# Editing a minibinder against a bacterial DUF433 domain-containing protein

Target sequence: MVTTGSGSELIVRKPRVQGGEPVIRGTRVPVRSIVIATQEYDGDLARVAHAFTIDEAAVRAALAYYERHTADIDRSIWEHEQAALS

Starting binder, 67 residues: PSFEASSKLAPKLMELLERFLKAADDDDDDDEADELENRITFYMDYGIRQGMHELVRYAWSLLNKAD

Predicted complex (target, then binder):
């Protein structure tokens, strides 16, 4: 995808990072973890940004990605939790 | 999880992170690094849910150092 100055550039996939899951550009932080932390911090995006040492803009980009790819991210969260239970 | 499982999170997470950083730095250990990253990230998500916020923040800072 080719874009200029959009939030979509902040979320990338790399084969060797998080198994190819969408992550914050320049980090190994997956969108999945941002979603979990946002829930745990009751939507306090500044606390989420602090927890991962990223900008709040990156947190917002991850959550926007989640809105567009909700089923994929929810499935990833569910799969991780099932692995922990087995 | 049990009390014992919760009290062991920090040392286990640090052990896995040390192994990951060594494996990621050595190009011959790519499969091990991928598996370690998956395990580490599971524990970090679990730690967020358990209120271990400072441990998890530190762990992410270490994990993000690997390219």
């Amino acid at each position: 995808m080719v874009t200029t100055g959009s939030g979509s550039e902040l979320i990338v996939r790399k084969p060797r990072v998080q198994g190819g899951e969408p992550v914050i550009r320049g980090t190994r932080v997956p969108v999945r973890s941002i979603v979990i932390a946002t829930q745990e911090y009751d939507g306090d995006l500044a606390r989420v940004a602090h927890a991962f040492t990223i900008d709040e803009a990156a947190v917002r980009a991850a959550l926007a990605y989640y809105e567009r790819h909700t089923a994929d991210i929810d499935r990833s969260i569910w799969e991780h939790e099932q692995a922990a239970l087995s | 999880p049990s009390f014992e499982a919760s009290s062991k999170l920090a040392p286990k997470l640090m052990e896995l992170l040390e192994r990951f950083l060594k494996a990621a730095d050595d190009d011959d250990d790519d499969d091990e690094a991928d598996e370690l990253e998956n395990r580490i990230t599971f524990y970090m998500d679990y730690g967020i849910r358990q209120g271990m916020h400072e441990l998890v923040r530190y762990a992410w800072s270490l994990l993000n150092k690997a390219d």

The site combined target helices, including Ser33, Ile36, Glu40, His50 and His80, with loop residues such as Arg16, Gln18, Arg28 and Pro30. The binder met it mainly through helices 2 and 3. All structures and binding effects here were predicted, and none were measured. Each mutant was compared with the baseline, the best design up to that point.

## Thr41Gln

Binder Thr41, in helix 2, hydrogen-bonded to target Gln18 and lay against Pro30. The glutamine mutant underperformed in silico. It kept those contacts and added a hydrogen bond to target Ser33, but binder Asp45 stopped packing there, so the longer side chain may have crowded its neighbour.

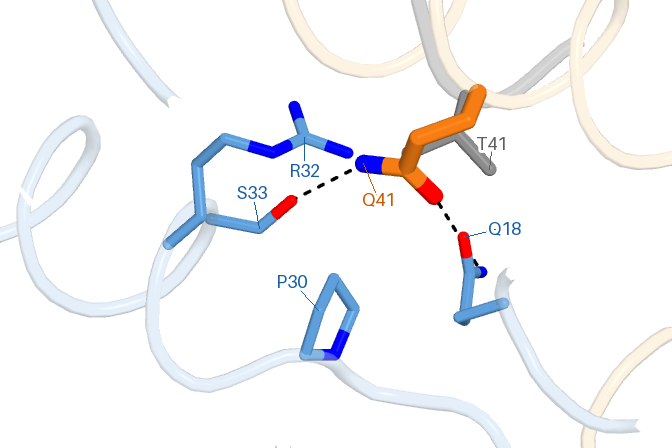
Thr41Gln near target Gln18, Pro30, Arg32 and Ser33, with the old side chain gray, the new one orange and target residues blue. Here and below, any dashes link polar atoms that lie close in one sampled model; only those that persist from model to model count as bonds in the text.

## Pro11Ala

Binder Pro11, in helix 1, had no lasting contact with the target. With alanine, the modelled interface improved, and the edit entered the baseline. Ala11 made no steady contact either. Proline lacks the backbone NH needed for helical hydrogen bonding, so replacing it may have steadied the fold.

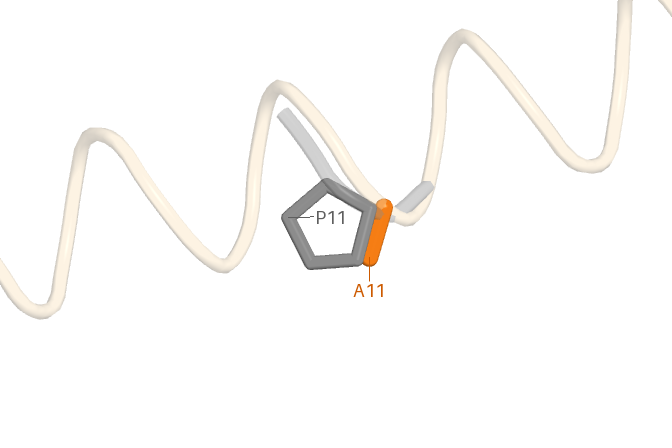
Pro11Ala, with no target residue close enough to draw.

## Glu37Lys

In helix 2, binder Glu37 formed a salt bridge with target Arg28, hydrogen-bonded to the Gln18 backbone and rested against both residues. The lysine mutant underperformed by a wide margin in silico. Both polar links vanished, and a positive charge now sat beside Arg28. Repulsion probably contributed, and contacts with target Arg16 and His80 were also lost.

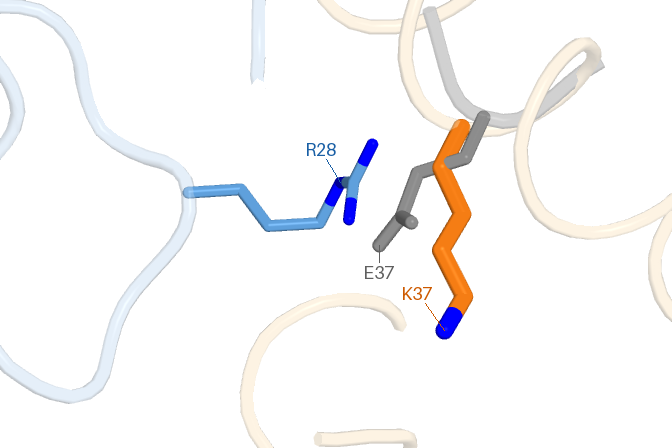
Glu37Lys beside target Arg28, with the old binder overlaid on the new pose.

## Arg57His

Binder Arg57, in helix 3, hydrogen-bonded to both the backbone and side chain of target His50 and lay along His50 and Ala51. The modelled interface deteriorated sharply with histidine. His57 kept the backbone bond but lost the side-chain bond and the Ala51 packing, suggesting that arginine's reach and multiple donors mattered.

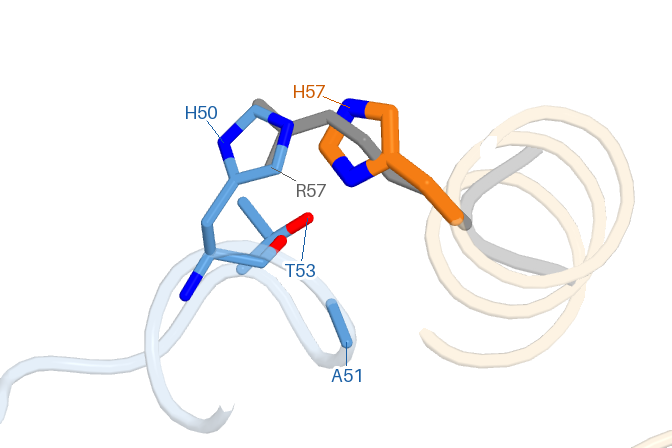
Arg57His near target His50, Ala51 and Thr53.

## Trp60Val

Binder Trp60, in helix 3, covered target Arg28, Val29, Pro30 and Phe52. Valine in its place underperformed in silico. Of those residues, Val60 reached only Phe52. It was probably too small to cover this largely nonpolar patch, despite new packing elsewhere.

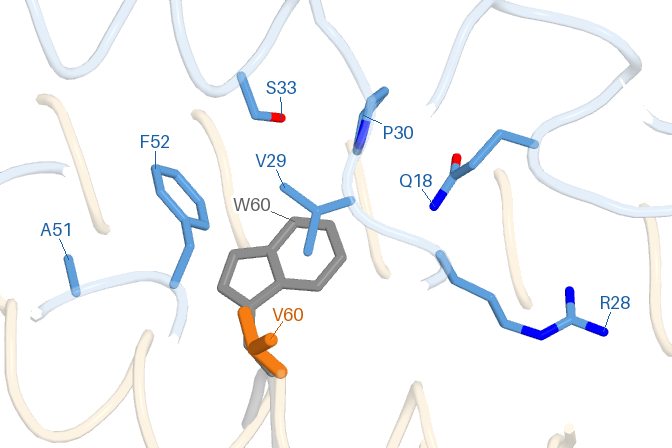
Trp60Val among target Gln18, Arg28, Val29, Pro30, Ser33, Ala51 and Phe52.

## Ile48Thr

Binder Ile48, in helix 2, sat against target Ala37 and Glu40. The threonine mutant outperformed the baseline in silico and was carried forward alongside Pro11Ala. Thr48 touched the same residues, while binder Thr41 traded target Pro30 for His80 and binder Trp60 traded Arg28 for Ser33. A smaller, more polar group may have suited the neighbourhood of Glu40, though the contacts did not settle the cause.

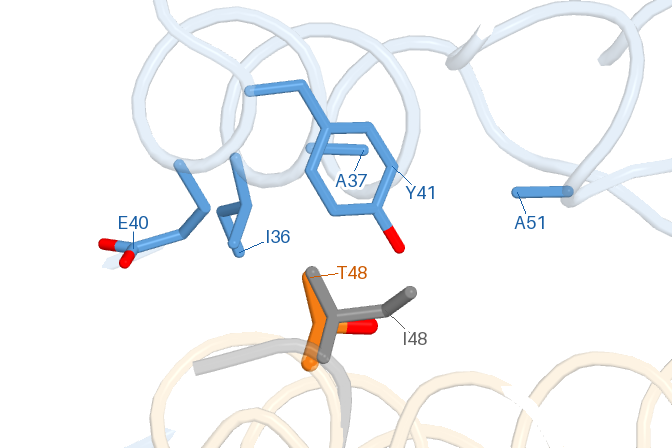
Ile48Thr near target Ile36, Ala37, Glu40, Tyr41 and Ala51.

## Arg57His, revisited

This edit was repeated on the updated baseline, where binder Arg57 still gripped target His50 and touched Ala51. The modelled interface deteriorated again, though less severely. Histidine now bonded to the backbones of both residues, but still lacked the bond to the His50 side chain, a likely cost.

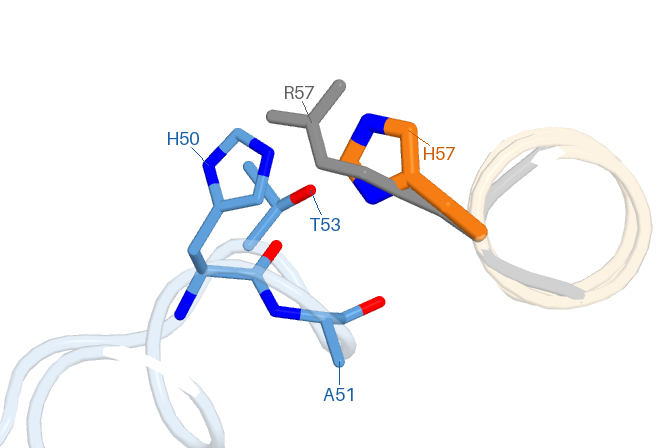
Arg57His beside target His50, Ala51 and Thr53.

## His53Ala

Binder His53, in helix 3, hydrogen-bonded to target Tyr41 and Arg47 and leaned on Tyr41. The alanine mutant performed about level with the baseline in silico and was not kept. Ala53 only grazed Tyr41, so the lost bonds apparently added little, perhaps because water could replace them.

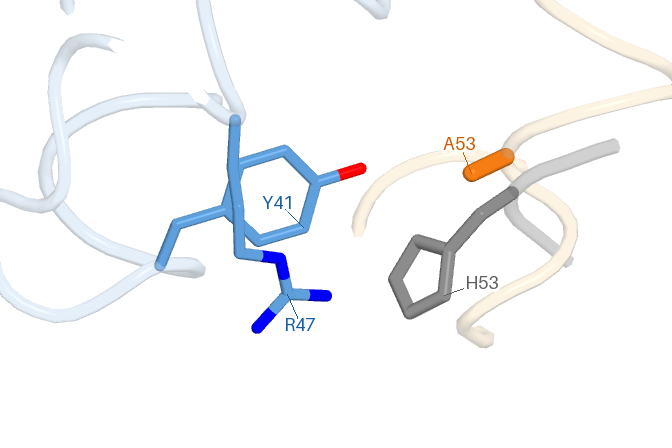
His53Ala near target Tyr41 and Arg47.

## Asp30Glu

Binder Asp30, in helix 2, lay against target Arg16 and formed a salt bridge with it. Glutamate left the modelled interface essentially unchanged, and the baseline stood. Glu30 preserved both interactions, plausibly because flexible Arg16 could accommodate either length.

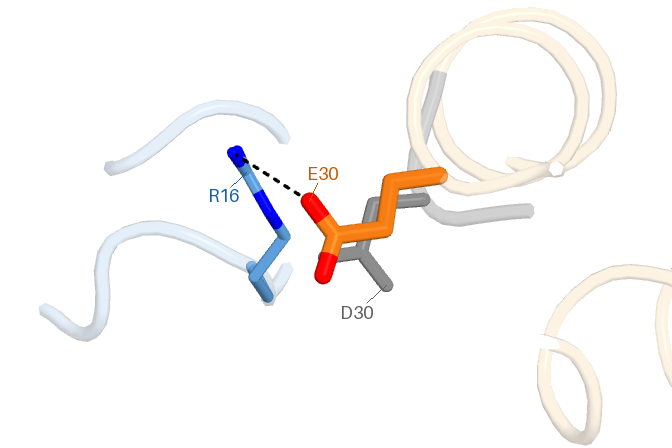
Asp30Glu beside target Arg16.

## Arg57Ser

Serine replaced binder Arg57, the partner of target His50 and Ala51. This mutant underperformed in silico. Ser57 touched Ala51 and bonded to its backbone, but appeared too short to engage His50.

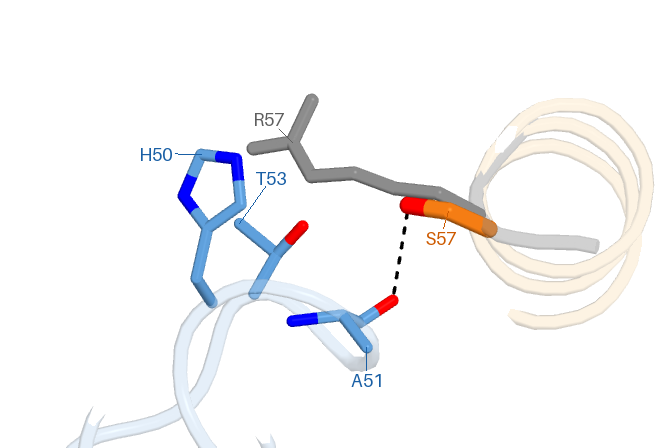
Arg57Ser near target His50, Ala51 and Thr53.

## Asp30Pro

Proline took the place of binder Asp30, which paired with target Arg16. The modelled interface neither improved nor deteriorated appreciably, and Asp30 stayed. The proline touched Arg16 without a salt bridge, and binder Arg49 lost its bridge to target Glu40. Neither pairing seemed essential.

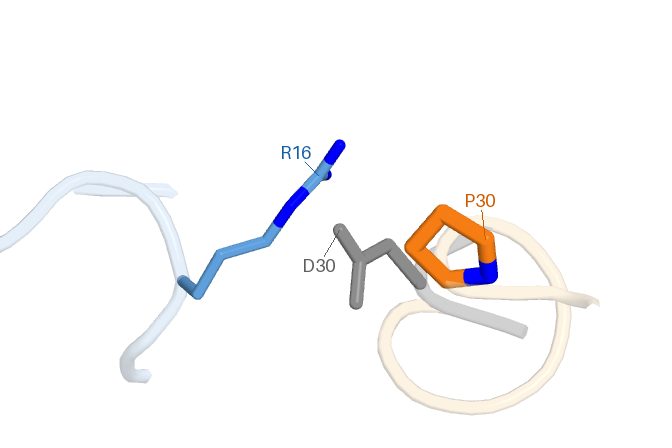
Asp30Pro beside target Arg16.

## Glu37Tyr

Binder Glu37, linked to target Arg28 and the Gln18 backbone, became tyrosine. In silico, the mutant underperformed badly. The ring touched both residues but made neither polar link, and binder Thr41 lost packing against target Gln18 and His80. Bulk apparently could not substitute for the carboxylate.

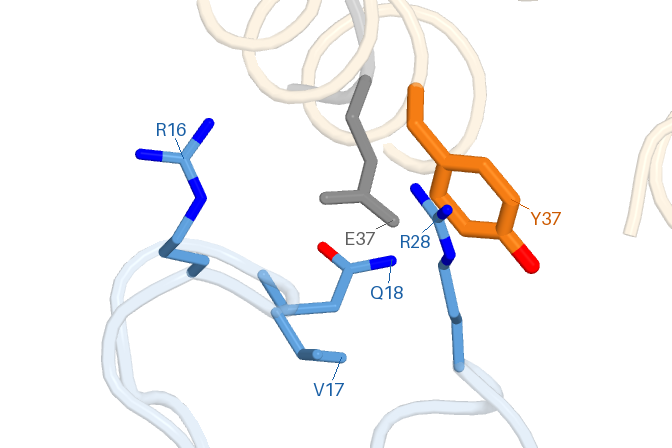
Glu37Tyr among target Arg16, Val17, Gln18 and Arg28.

## Asp67Gln

Binder Asp67, the C-terminal residue, only brushed target Arg28 in the baseline. The glutamine mutant matched the baseline in silico and was not adopted. Gln67 skimmed target Gly26 and Arg28, consistent with a loose chain end contributing little.

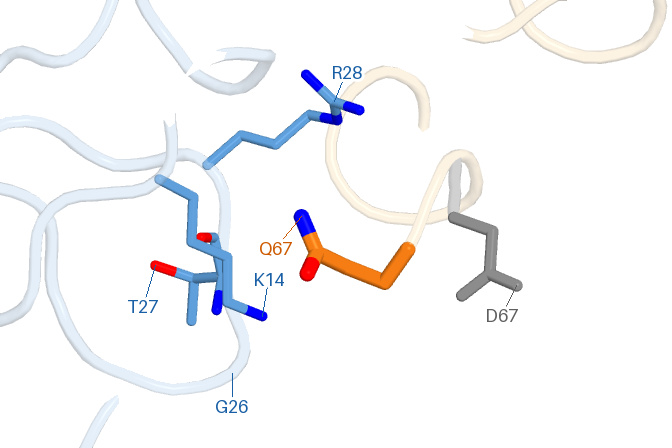
Asp67Gln near target Lys14, Gly26, Thr27 and Arg28.

## Arg57Phe

Phenylalanine replaced binder Arg57, which bonded to target His50 and touched Ala51. The modelled interface deteriorated. Phe57 retained only the Ala51 contact, and its ring offered no donor for His50. Like histidine and serine, it missed the His50 side-chain bond, which may explain their shared shortfall.

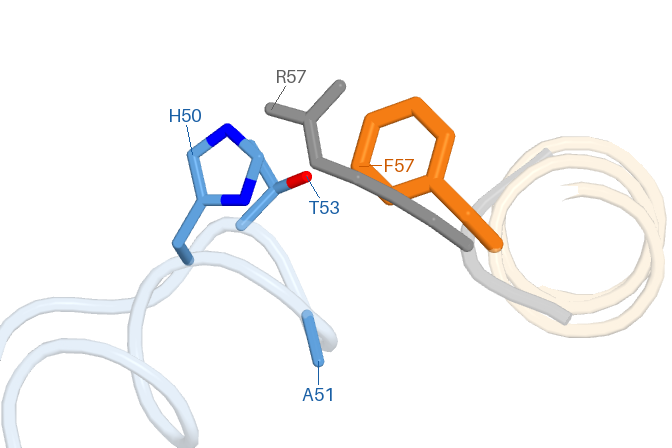
Arg57Phe near target His50, Ala51 and Thr53.

## Leu63Glu

Binder Leu63, in helix 3, rested against target Arg28. With glutamate, the modelled interface deteriorated greatly. Glu63 gained a salt bridge to Arg28, but binder Glu37 stopped packing against that arginine and binder Trp60 lost target Ser33. A second acid may have competed with Glu37 while sacrificing leucine's nonpolar cover.

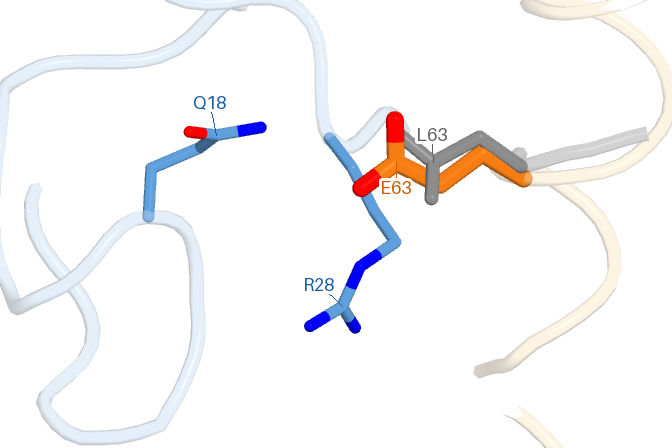
Leu63Glu near target Gln18 and Arg28.

## Glu37Gln

Binder Glu37, which held target Arg28 and the Gln18 backbone, was exchanged for its neutral amide counterpart. The mutant underperformed in silico, though less than the lysine and tyrosine versions had. Gln37 bonded to the target's Arg16 and Gln18 backbones and touched Val17, but its link to Arg28 was an ordinary hydrogen bond. Together, these variants suggested that hydrogen bonding helped and negative charge helped further.

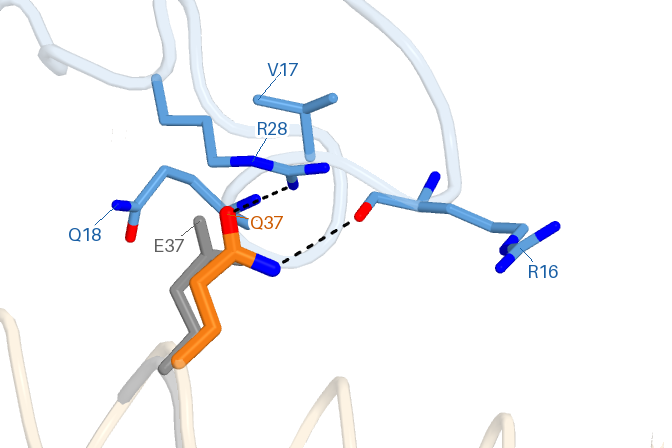
Glu37Gln among target Arg16, Val17, Gln18 and Arg28.

## Phe42Asp

Binder Phe42, in helix 2, lay across target His80, Glu81 and Ala84. The aspartate mutant outperformed the baseline in silico and was kept. Asp42 touched His80 and hydrogen-bonded to it, while binder Arg49 gained a bond to target Gln39 and packing against Glu81. This fairly polar patch may have preferred a small acceptor to an aromatic ring.

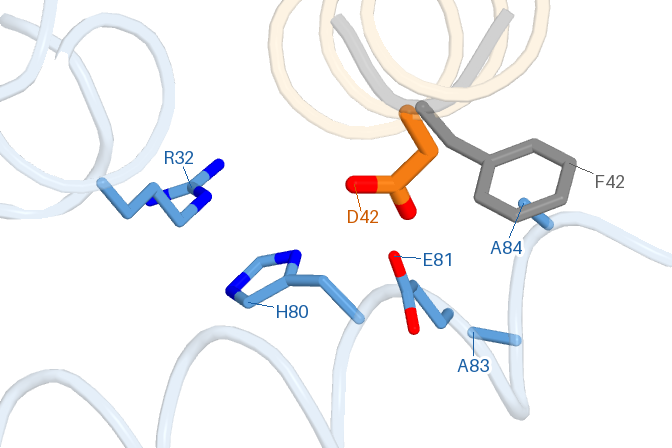
Phe42Asp near target Arg32, His80, Glu81, Ala83 and Ala84.

## The resulting design

The best design was Pro11Ala + Phe42Asp + Ile48Thr. It far outperformed the starting binder in silico, and its interface was predicted with confidence.

Final sequence: PSFEASSKLAAKLMELLERFLKAADDDDDDDEADELENRITDYMDYGTRQGMHELVRYAWSLLNKAD

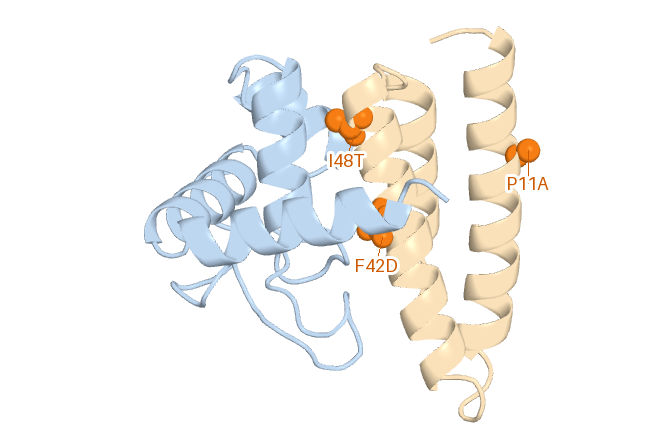
The final complex, with the target pale blue, the binder pale orange and side chains that differ from the start as orange spheres.

## What this target wanted

The predictions favored four binder residues that carried the interface: Glu37 as an acid for target Arg28 and Gln18, Arg57 as a long donor for His50, Trp60 as a broad ring over Val29, Pro30 and Phe52, and Leu63 as nonpolar cover for Arg28. They also favored compact polar residues along helix 2, namely Thr41, Asp42 and Thr48, and alanine over proline in helix 1.

Binder positions 30, 53 and 67 tolerated the edits tried. Binder Asp45, Arg49 and Asn64 made hydrogen bonds or salt bridges in the final model but were never edited.

The predictions argued against losing the negative charge at binder position 37, replacing Arg57, shrinking Trp60, lengthening Thr41 or placing an acid at 63. An added hydrogen bond or salt bridge did not by itself improve the modelled interface, particularly when neighbouring packing was lost.